Q: The target is a DUF2949 domain-containing protein from Cyanophyceae: MPEPTHLIQFLTDELQVSSNSIALALQHCEQSPNLLPIVLWQYGLINLTELEQTFDWMAASTCVVSNLHYICPS

The starting binder is a nanobody: ELQLVESGGGLVQAGGSLTVSCAASGFTFSDYLMGWSRQAPGKERELVAYISKKGNALYEDTVKGRFTISRDNAKNTLYLQMNSLKPEDTAMYYCARADEYIIGVLYWGQGTQVTVSG

This is the structural model for those sequences.
Amino acid sequence: MPEPTHLIQFLTDELQVSSNSIALALQHCEQSPNLLPIVLWQYGLINLTELEQTFDWMAASTCVVSNLHYICPS
Amino acid sequence: ELQLVESGGGLVQAGGSLTVSCAASGFTFSDYLMGWSRQAPGKERELVAYISKKGNALYEDTVKGRFTISRDNAKNTLYLQMNSLKPEDTAMYYCARADEYIIGVLYWGQGTQVTVSG
């Protein structure tokens, strides 16, 4: 299952979101790092296209069981 | 004109289940990221579950495994199925839609109250 660090790696590696931007967003979403992409979007640190890409990545990367509660056929 | 109308809230015992719905109008429903947020008395509004236009969902940690967000694009309706409800789930539940043009803006409905006793 994806952990918060895997999500952070995706944001930095694939979407090239800066570490400073992620740290800022985390200060404002300490309760739920799984929704970090929405918080980033709310602060204007990613755009809507990048937000949709993150949803797609979470679905594709968690074909077993994930924090997103997808069940991927195996 | 954008309208988001929540319904289906009510009083339910701990451990119970409830489905809330959001009827959407005034926009092309299938084009938008949508979701649910909630606000308990005296607390800030928090994100609960959001679903992309392709149907991929993200959940807040405390509700994952218990809540399921879904959308029916033919009926312009967003759903939140809530199972294994706990008293801490008591809140006003708001339907939300992302703005396509203004980054970070969510439009909200009026909310539907969910109260979990016991």

Where do they meet?

A: On a mostly helical surface. Numbering each chain sequentially, the binder's CDR2 loop covers target Phe55, Asp56 and Met58, CDR3 lies against target Trp41, and the framework reaches target Asn34 and Leu35. All structures and binding effects here, however plausible, are computed rather than measured.

Q: Is complex formation favoured or disfavoured by the first trial, E100D+G104N?

A: Neither; predicted binding is about the same. Binder Asp100 packs against target Leu48 and binder Asn104 hydrogen-bonds to the backbone of target Trp41, but binder Ile103 loses its packing, perhaps cancelling the gains. The starting design remains the reference, the best so far.

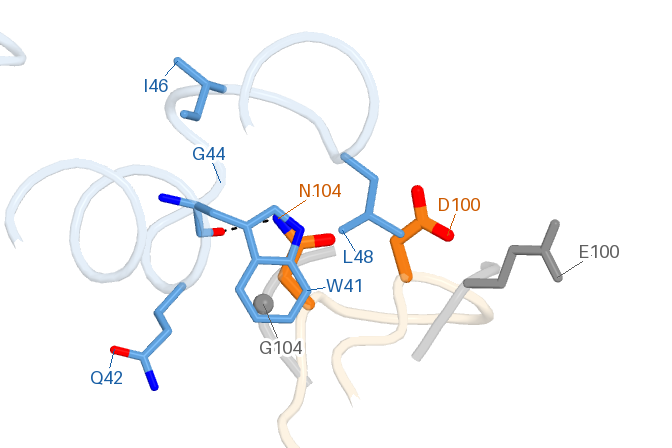
E100D+G104N near target Trp41, Gln42 and Leu48, with old side chains gray, new ones orange and target residues blue. In every panel, a dashed line is a polar contact in that particular model; the text goes by what most predictions agree on, which may be fewer bonds.

Q: Is A98F+L106R expected to keep, gain or lose binding?

A: It is likely to lose binding. Both original residues rest on target Trp41, where added bulk or charge may fit poorly, but the variant cannot be placed reliably.

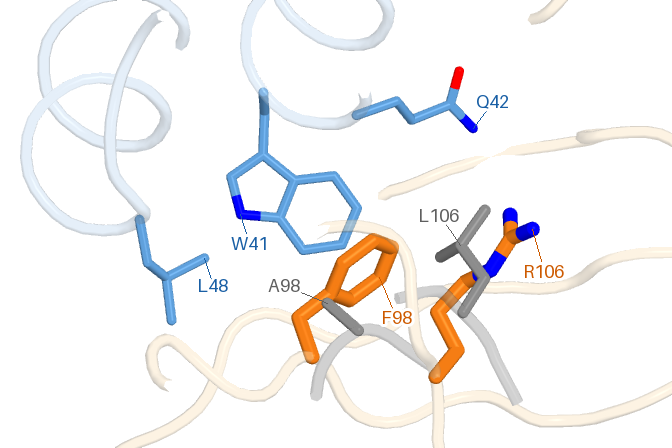
A98F+L106R near target Trp41, Gln42 and Leu48.

Q: Rank E100F+L106F against the reference: which binds more strongly?

A: Neither; they look equivalent in the predictions. Binder position 100 still only grazes target Leu48. Binder Phe106 reaches beyond target Trp41 to Ile38 and Gln42, without evident benefit.

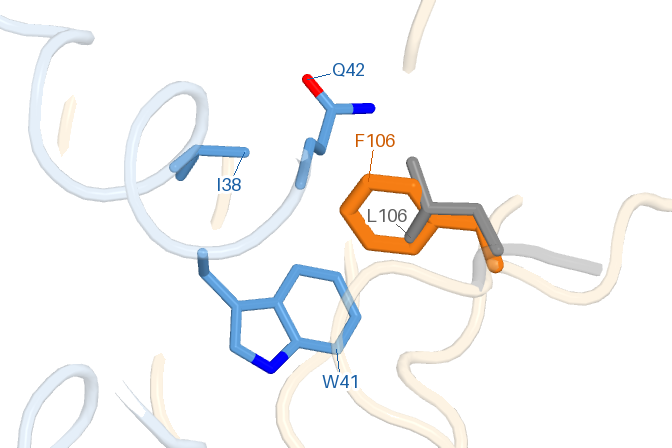
L106F beside target Ile38, Trp41 and Gln42.

Q: If L58I+L106F were made, would binding suffer?

A: No, predicted binding would improve, and this becomes the reference. Binder Leu58 touched target Phe55 and Met58; isoleucine, branching nearer the backbone, also reaches target Leu35 and Ile38. Binder Phe106 repeats its wider contacts. The previous tie suggests that isoleucine's fit in this hydrophobic patch matters, though neither mutation is tested alone.

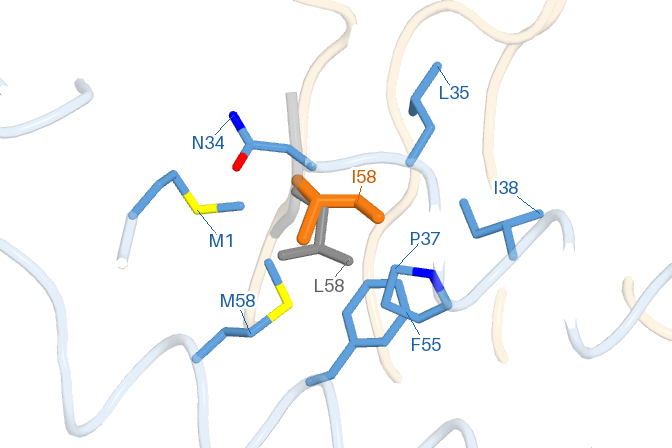
L58I among target Leu35, Ile38, Phe55 and Met58.

Q: Can G104N+V105I out-bind the new reference?

A: No, it is predicted to tie. Binder Asn104 hydrogen-bonds to the backbone of target Trp41, as glycine already does in this reference, and position 105 stays peripheral. Binder Glu100 gains contacts while Ile103 again loses its own, suggesting another even trade.

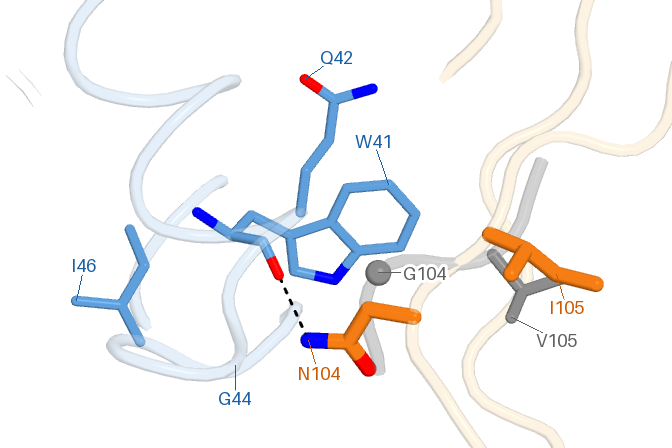
G104N+V105I near target Trp41 and Gln42.

Q: Is complex formation favoured or disfavoured by K53N+I103Y?

A: Strongly disfavoured, as modelled. Binder position 53 gives up its packing and backbone hydrogen bond with target Glu52. Binder Tyr103 keeps isoleucine's contacts with target Gly44 and Asn47 but loses Trp41, and binder Lys54 stops packing against target Asp56. Either mutation could be responsible.

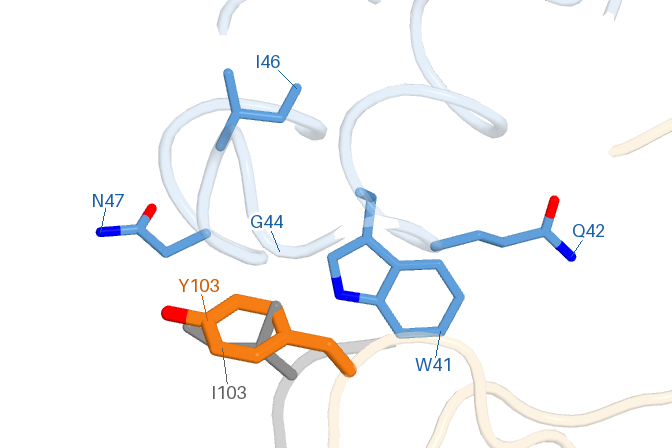
I103Y near target Trp41, Gly44 and Asn47.

Q: Should N56Y+Y59L keep, gain or lose binding?

A: It is expected to gain, and both mutations carry forward. Binder Asn56 hydrogen-bonded to target Asp56 and touched Ala59. Tyrosine trades that bond for packing across target Phe55, Met58, Ala59, Cys63 and Cys72, a nonpolar surface that plausibly suits a ring. Binder Leu59 adds a backbone hydrogen bond to target Asn34, so credit may be shared.

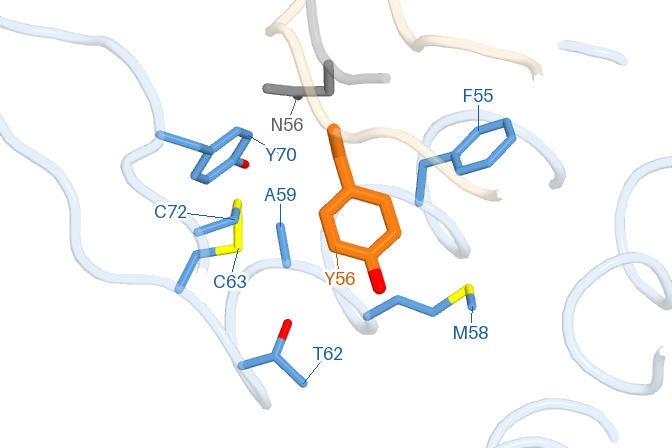
N56Y among target Phe55, Met58, Ala59, Cys63 and Cys72.

Q: Which binds more strongly, Y50I+I102Y or the reference?

A: The reference, by a large predicted margin. Binder Ile50 keeps tyrosine's contact with target Ile38 and adds Phe55, while binder position 102 stays marginal. However, binder Leu47 loses target Leu35, and binder Tyr56 loses both target cysteines. The Tyr50 ring may help seat its neighbours.

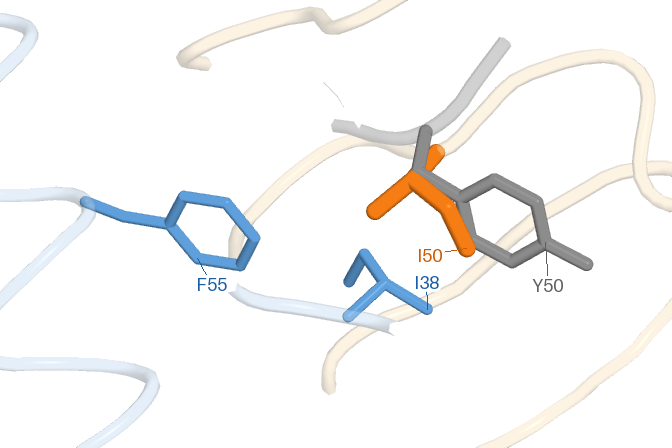
Y50I beside target Ile38 and Phe55.

Q: Would binding suffer with S52D+A98P?

A: No, computed binding improves, making this the reference. Binder Pro98 keeps alanine's contact with target Trp41, adds target Leu48 and may stiffen CDR3. Binder Asp52 lies against target Phe55 as serine did, but puts a negative charge near target Asp56. That looks unhelpful, although the two effects cannot be separated.

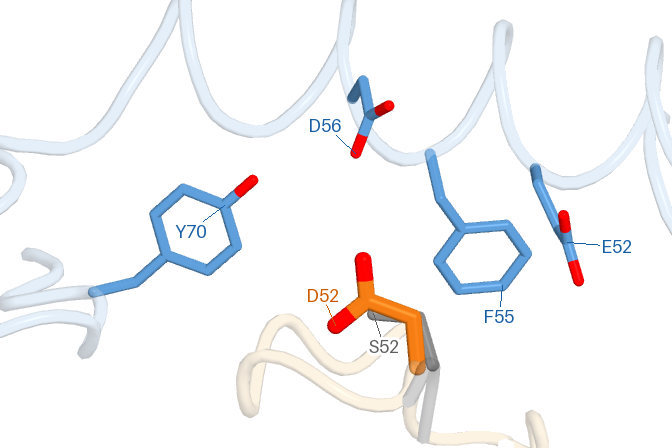
S52D near target Phe55 and Asp56.

Q: Can Y56W+L59G out-bind that design?

A: No, it falls short in the predictions. Binder Trp56 still covers target Phe55, Met58 and Ala59 and adds Thr62, but loses Cys63, Tyr70, Cys72 and the hydrogen bond tyrosine now makes to target Met1's backbone. Binder Gly59 loses the backbone bond to target Asn34, perhaps because glycine loosens the chain.

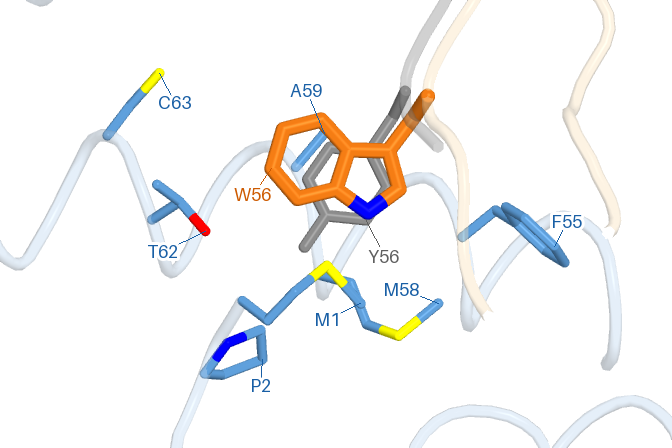
Y56W near target Met1, Phe55, Met58 and Thr62.

Q: Does Y56N+I58L favour or disfavour complex formation?

A: It is predicted to disfavour it greatly. With the starting residues restored, binder position 56 touches only target Ala59, and position 58 only target Phe55 and Met58. This supports the value of the broad hydrophobic coverage that tyrosine and isoleucine give together.

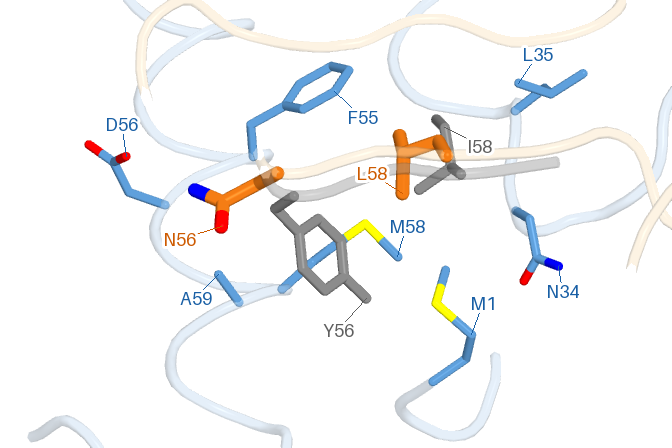
Y56N+I58L near target Leu35, Phe55, Met58 and Ala59.

Q: Is Y56W+I58F expected to keep, gain or lose binding?

A: A large loss is expected. Both mutations enlarge closely packed side chains, so crowding is plausible, but the modelled arrangement is too uncertain to supply contacts.

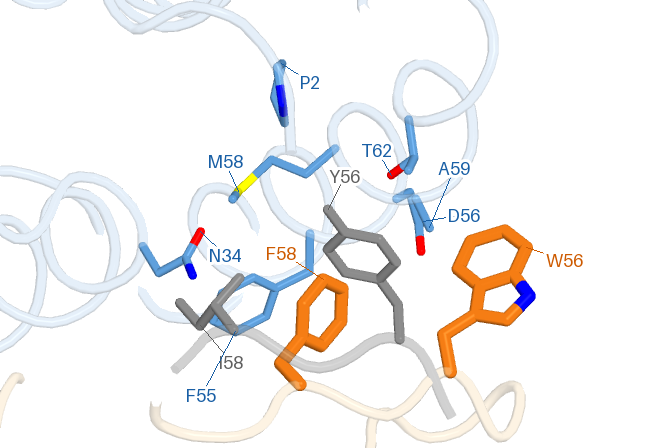
Y56W+I58F near target Phe55, Met58 and Ala59.

Q: How does D52Y+I58A rank against the reference?

A: The reference is predicted to bind far more strongly. Binder Tyr52 removes the like-charge pairing and hydrogen-bonds to target Asp56 and the backbone of Glu52. Yet binder Ala58 gives up isoleucine's packing, and binder Leu33, Leu47 and Tyr56 lose contacts too. The new bonds apparently cannot make up for those losses.

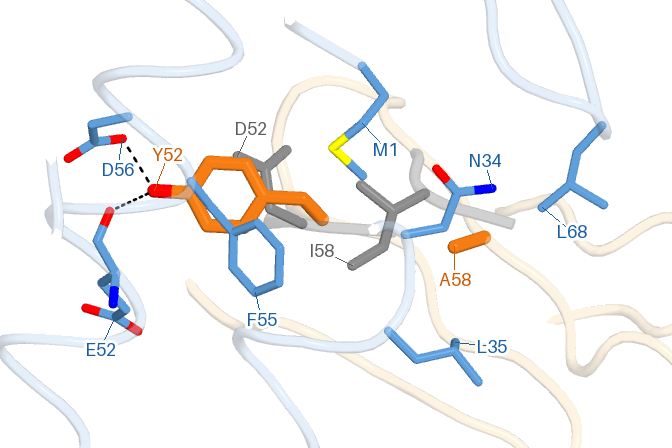
D52Y+I58A near target Leu35, Glu52, Phe55 and Asp56.

Q: If Y50G+F106I were made, would binding suffer?

A: Yes, severely, according to the predictions. Both binder rings rested against target Ile38, and neither smaller replacement preserves that packing. Binder Tyr56, Asp61 and Gly104 also lose hydrogen bonds, suggesting that the disturbance spreads across the interface.

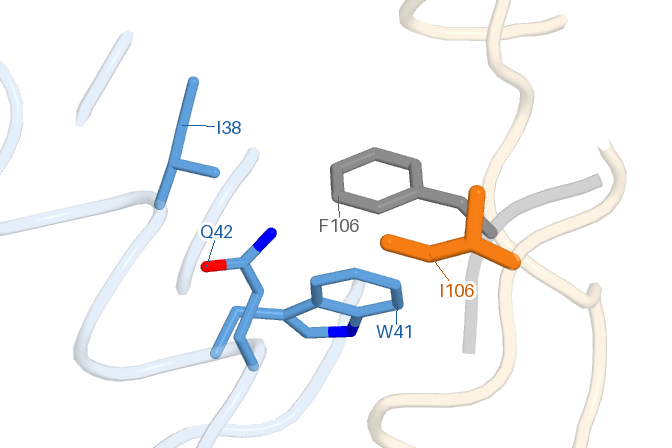
F106I beside target Ile38, Trp41 and Gln42.

Q: Can Y50K+I58R out-bind the reference?

A: No, its computed binding falls far short. No dependable structure emerges, but both original residues touch target Ile38, and burying positive charges on such a hydrophobic patch is probably costly.

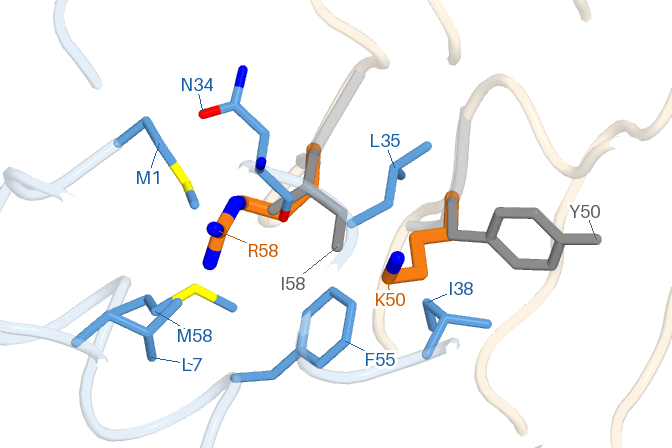
Y50K+I58R laid onto the reference's pose, near target Leu35, Ile38 and Phe55.

Q: Is complex formation favoured or disfavoured by K53N+I103T?

A: Neither; it is essentially unaffected as modelled, so the reference stands. Binder Lys53 by now only brushes target Glu52, leaving asparagine little to lose. Binder Thr103 drops target Gly44 and Asn47 but keeps Trp41. This hints that Tyr103, which lost that contact, caused the K53N+I103Y setback, though Lys53 was more engaged then.

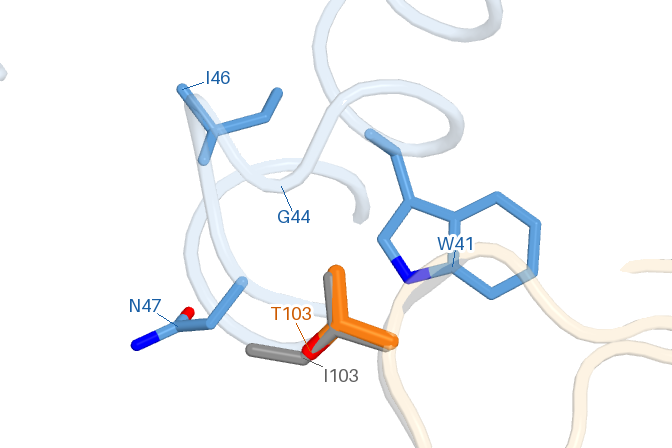
I103T near target Trp41, Gly44 and Asn47.

Q: Which design is best overall?

A: The one carrying S52D+N56Y+L58I+Y59L+A98P+L106F, predicted to bind far better than the start, with a confidently modelled interface: ELQLVESGGGLVQAGGSLTVSCAASGFTFSDYLMGWSRQAPGKERELVAYIDKKGYAILEDTVKGRFTISRDNAKNTLYLQMNSLKPEDTAMYYCARPDEYIIGVFYWGQGTQVTVSG

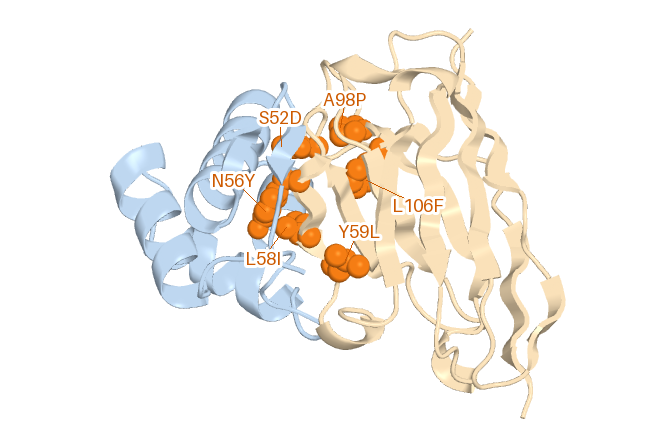
The final complex, target pale blue and binder pale orange, with side chains that differ from the start as orange spheres.

Q: What does this target want from a binder?

A: The predictions favour closely fitted hydrophobic coverage. In CDR2, that means tyrosine at 56, spanning target Phe55, Met58 and the nearby cysteines, and isoleucine at 58, linking target Leu35 and Ile38 to Phe55. They favour rings at binder positions 50 and 106 against target Ile38, with binder Pro98 and a compact branched residue at 103 against target Trp41. Polar contacts complete the site: binder Lys54 pairs with target Asp56, while binder Asp61 and the Leu59 backbone bond to target Asn34.

Because mutations come in pairs, individual preferences remain inferences. The predictions disfavour designs that shrink, enlarge or charge binder position 58, put tryptophan or asparagine at 56, or remove the ring at 50.